Minibinder edits against an Xre/MbcA/ParS-like antitoxin domain

A histidine, set between a nonpolar patch and a group of basic side chains, marked the helical binding site on the target, an antitoxin Xre/MbcA/ParS-like toxin-binding domain-containing protein from Silvanigrellales. The binder was a 75-residue minibinder. All structures and binding effects here were computed, not measured.

Target sequence: MDGININKKTEVSEEMVLGKAFWKIAHLYGFNREQQAGLLGLPNYRQRLIKLEKEQLIPKDVDKKNRVGLLLGIHKNLRILFPYNREIVYSWMSHPEEVLGGLVPIDFILEDPALSYERLAFVRRRLDYIRCAG

Starting binder: GDDDDEDDEELLRELIEAYREFERNPSSSSFRRFLRALVDFLRSNGVNIPDEWVDVLLEFIDEEVAIRLYRIFVQ

Each mutant was made from, and compared with, the parent sequence, meaning the best design up to that point. Edits always refer to binder residues.

1. L42S changed a helix 2 leucine that only grazed target S13. With the edit introduced, predicted affinity fell sharply, and the mutant could not be placed reliably on the target. So slight a contact hardly explained the loss; the leucine may have supported the binder's own fold.

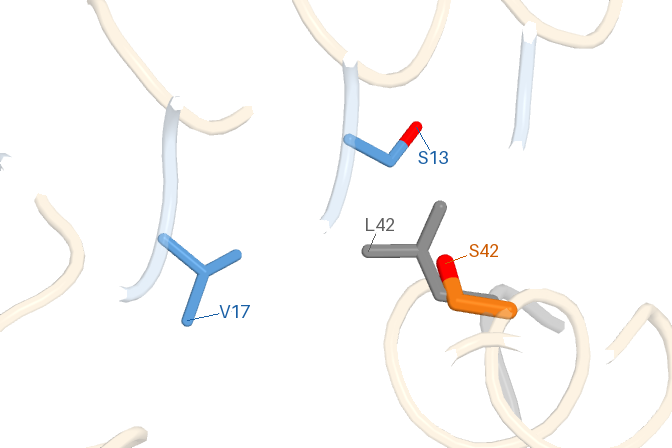
L42S near target S13 and V17, with the old side chain gray, the new one orange and target residues blue. In every panel, a dashed line is a polar contact in that particular model; the discussion ignores those that don't recur across predictions.

2. D62W replaced a loop aspartate that formed a salt bridge with target K20. Given this edit, the model expected greatly diminished binding. No dependable binding mode emerged. Tryptophan could not pair with the lysine's charge and was probably too bulky for this loop.

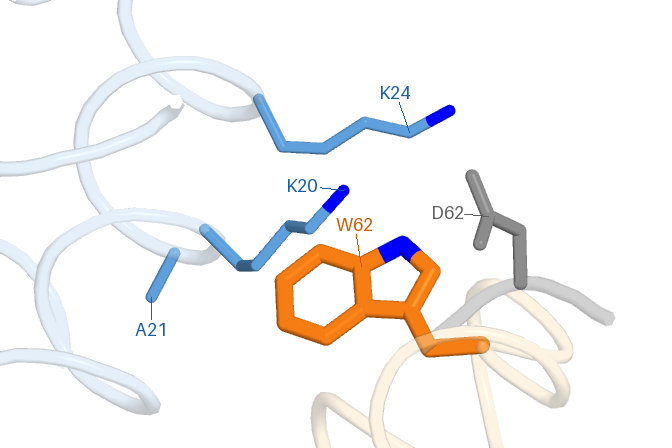
D62W with target K20, A21 and K24.

3. F60V altered a helix 3 phenylalanine that lay against target A21, K24, I25, L28, L72 and H75. When it was put into the binder, predicted affinity fell. Valine reached only A21 and K24. It was probably too short for this largely nonpolar patch, and its β-branching is also a poor fit for helices.

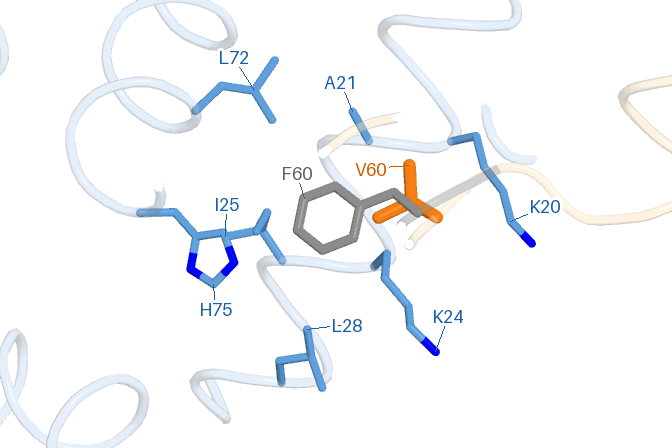
F60V with target K20, A21, K24, I25, L28, L72 and H75.

4. F73Y added a hydroxyl to a helix 4 ring that rested on target K9. Under this edit, computed affinity went up. Tyrosine kept that contact, leaned on target S13, and hydrogen-bonded to both S13 and the K9 backbone. The hydroxyl seemed to exploit polar partners that phenylalanine could not use. This mutant became the parent sequence.

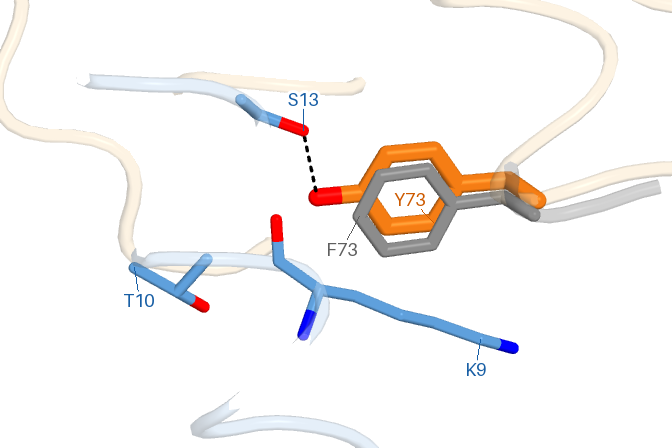
F73Y with target K9, T10 and S13.

5. E59Y replaced a helix 3 glutamate that hydrogen-bonded to target H75 and formed salt bridges with R79 and R86. The predicted effect on binding was strongly negative, and the mutant's placement was uncertain. A neutral ring was likely a poor substitute for a carboxylate beside these arginines.

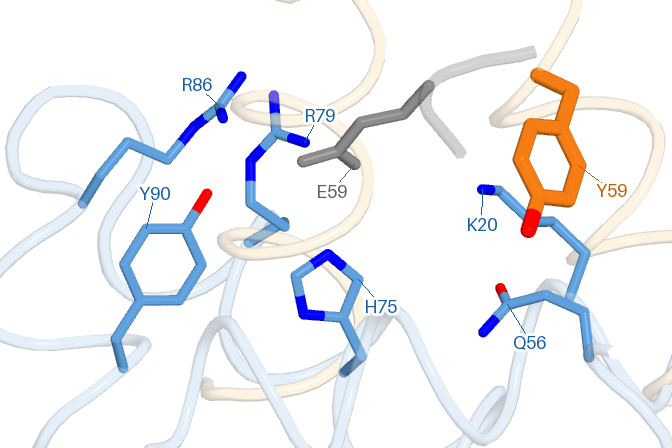
E59Y, with the mutant overlaid on the parent's pose, near target K20, Q56, H75, R79, R86 and Y90.

6. D55E lengthened a helix 3 acid that paired with target K76. With it introduced, modelled affinity held steady, and the parent sequence was kept. Glutamate made no lasting contact with the target, which suggested that this particular salt bridge was dispensable.

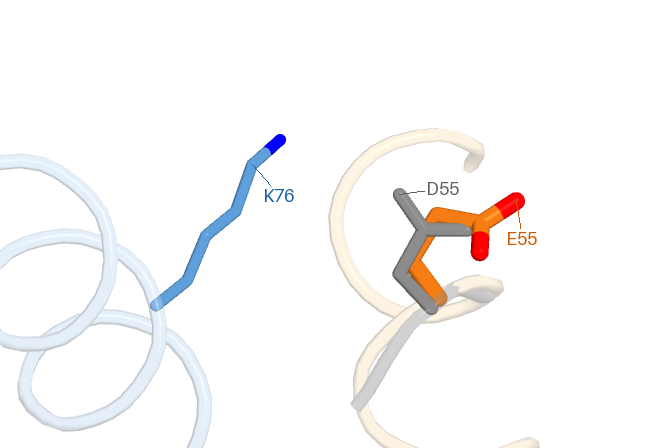
D55E with target K76.

7. D62E lengthened the loop aspartate paired with target K20. Given this edit, the model expected diminished binding. Glutamate lay along K20 and formed salt bridges with both K20 and target K24, while binder V47 lost touch with target S13. The added pairing brought no benefit, perhaps because the loop suited aspartate better than either larger replacement.

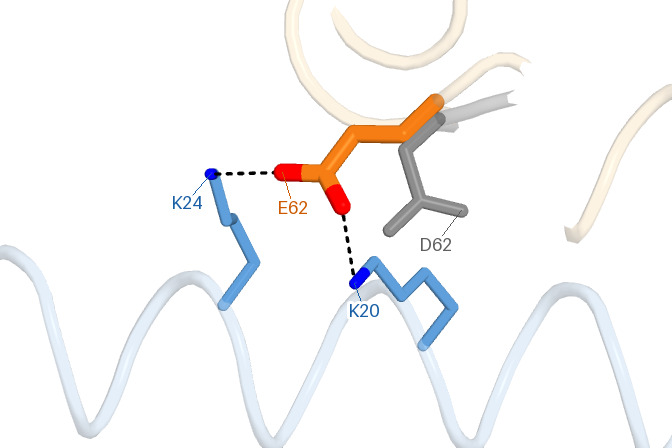
D62E with target K20 and K24.

8. E52F replaced a helix 3 glutamate that formed a salt bridge with target R124. When it was put into the binder, predicted affinity fell steeply. The ring settled against target G73, K76 and R124, but this packing apparently could not make up for the lost negative charge.

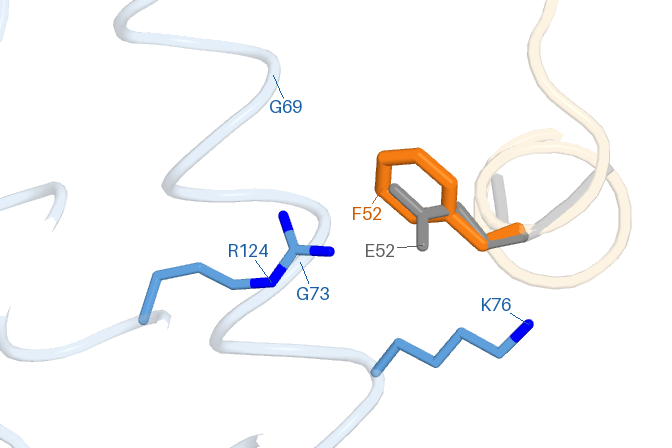
E52F with target G69, G73, K76 and R124.

9. I72N put a polar amide in place of a helix 4 isoleucine that touched target K9. Under this edit, computed affinity went far down, and no reliable complex was obtained. The position probably needed a nonpolar side chain, whether to cover the lysine's aliphatic stem or to steady the helix.

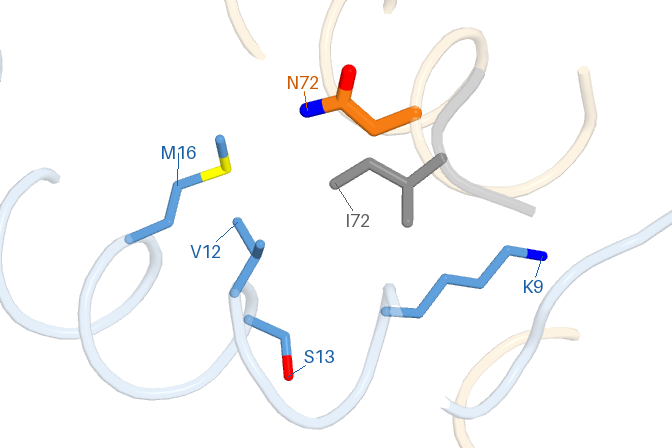
I72N with target K9, V12, S13 and M16.

10. E52K reversed the charge of the glutamate paired with target R124. The predicted effect on binding was severely negative. The mutant found no well-defined position on the target. Lysine would have faced like charges at target R124 and K76, so this result and E52F both pointed to a need for an acid.

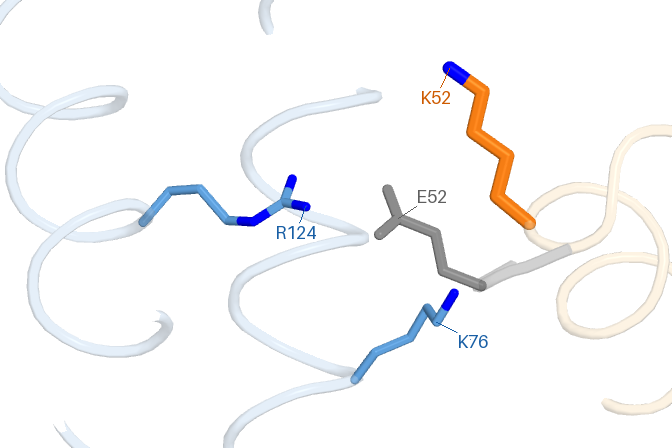
E52K with target K76 and R124.

11. D55L made the helix 3 partner of target K76 nonpolar. With it introduced, modelled affinity fell sharply. Leucine held no stable target contact, and the binder shifted. Binder I16, V47 and N48 picked up target I6, V12 and the K65 backbone, respectively, while N45 and V47 left target T10 and V56 left target H75. Since D55E had lost the same salt bridge harmlessly, the likelier cause was removing negative charge, or exposing a greasy group, near a basic surface.

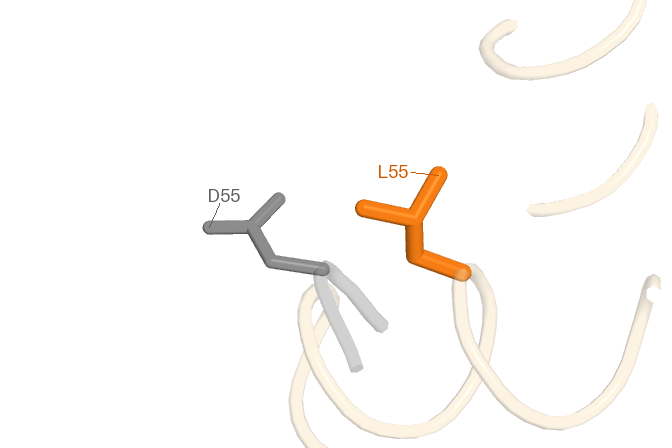
D55L, with the parent binder overlaid on the mutant's pose and no target residue near enough to draw.

12. G46K gave a long side chain to a loop glycine that just brushed target T10. Given this edit, the model expected much diminished binding. Lysine found no regular partner, and the binder moved. Binder I61 gained target V17, but N45 lost its backbone hydrogen bond to target T10, and V47 came away from target S13 and E14. The turn may have depended on backbone angles that glycine adopts most easily.

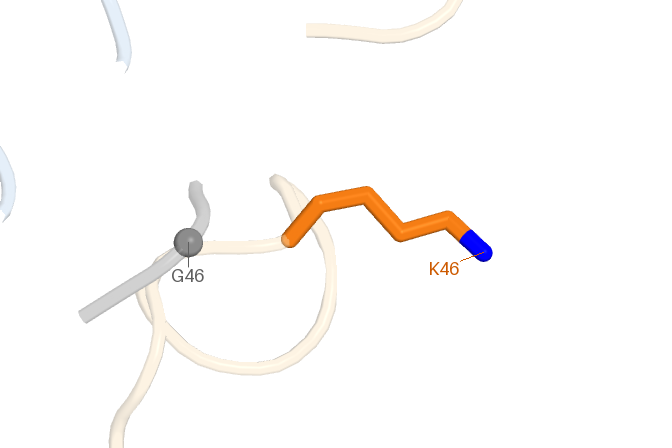
G46K, with no target residue near enough to draw.

13. F60L exchanged the helix 3 ring that lay against target A21, K24, I25, L28, L72 and H75 for an aliphatic side chain. When it was put into the binder, predicted affinity rose. Leucine touched only A21, K24 and I25, while binder E52 and D62 gained packing against target K76 and K20, respectively. It may have let the binder seat more closely than phenylalanine did, while still reaching I25, which valine had missed. F60L/F73Y became the parent sequence.

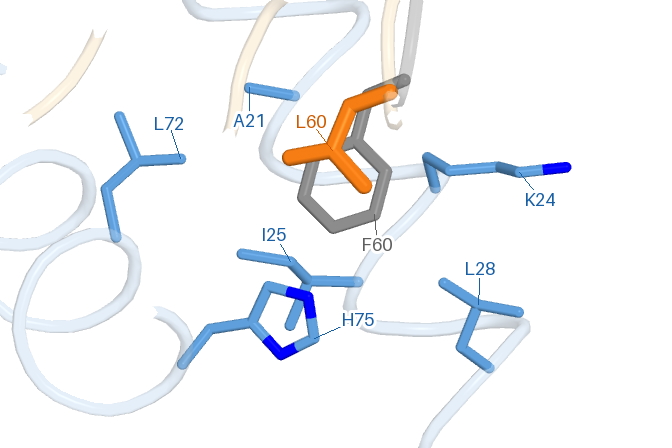
F60L with target A21, K24, I25, L28, L72 and H75.

14. I72M swapped the helix 4 isoleucine on target K9 for an unbranched nonpolar residue. Under this edit, computed affinity held steady. Methionine touched target K9 and V12 and made a backbone hydrogen bond with K9. Elsewhere, binder D55 gained a backbone hydrogen bond with target R79, and E59 a hydrogen bond with target Y90. These additions brought no evident gain, and the parent sequence stood.

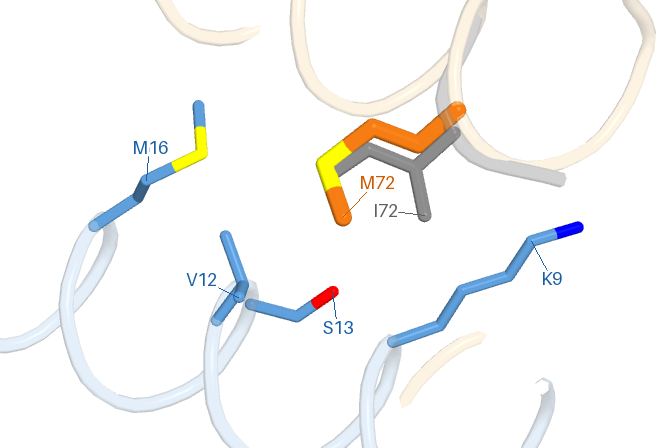
I72M with target K9, V12, S13 and M16.

15. V56P placed proline in helix 3, where valine had rested on target H75 and K76. The predicted effect on binding was strongly negative. Proline touched target L72 and K76 but not H75; binder L57 gained target L72, and E52 lost its packing on target K76. Lacking a backbone NH, proline probably distorted the helix that carried much of the interface.

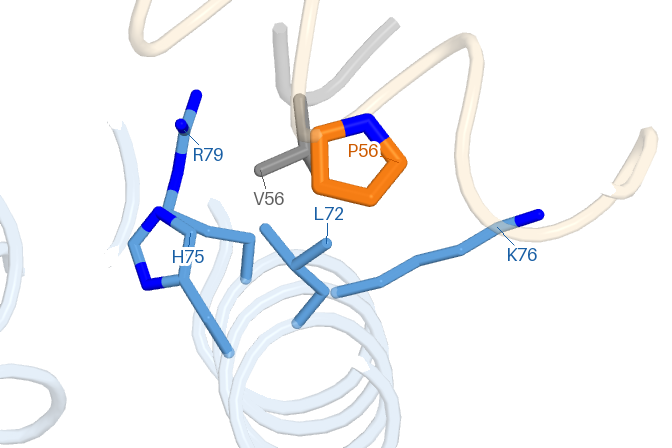
V56P with target L72, H75, K76 and R79.

16. I72V shortened the isoleucine touching target K9. With it introduced, modelled affinity held steady, and the edit was not kept. Valine still met K9. Binder D55 gained a salt bridge with target K76 and a backbone hydrogen bond with R79, and binder L69 reached target V17. Across the mutants at position 72, nonpolar character seemed to matter more than size.

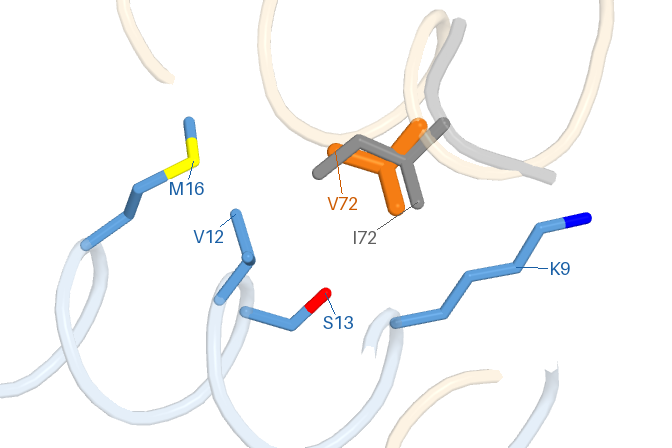
I72V with target K9, V12, S13 and M16.

The best design was F60L/F73Y, which had a confidently modelled interface and was predicted to bind better than the starting binder.

Final binder: GDDDDEDDEELLRELIEAYREFERNPSSSSFRRFLRALVDFLRSNGVNIPDEWVDVLLELIDEEVAIRLYRIYVQ

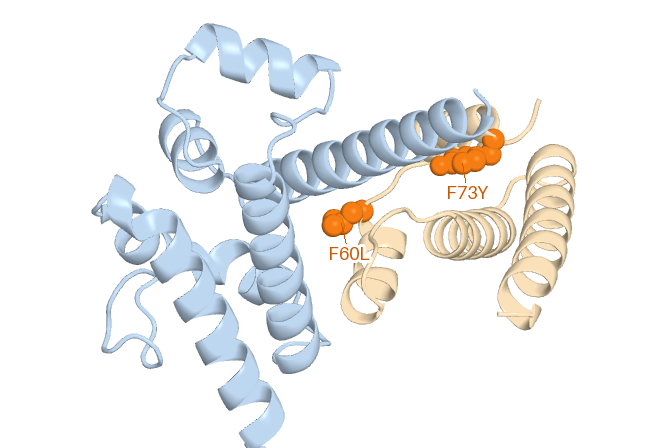
The final complex, with the target pale blue, the binder pale orange and the side chains that differed from the start as orange spheres.

The predictions favored a binder with a nonpolar center bordered by acids. Leucine at position 60 suited target A21, K24 and I25 better than phenylalanine or valine. Beside it, binder W53 covered target L18, G69 and L72, though it was never varied, and V56 covered target H75 and K76. The favored acids were E52 for target R124, E59 for target H75, R79 and R86, and the short D62 for target K20, with either acid at position 55. On helix 4, tyrosine at 73 supplied hydrogen bonds to target K9 and S13, while position 72 accepted isoleucine, methionine or valine.

The predictions disfavored neutralizing or reversing the acids, lengthening D62, putting proline into helix 3, and placing small polar residues at 42 or 72. They also favored keeping G46, whose neighbors N45 and V47 held the target around T10. Added contacts alone were a poor guide to predicted affinity.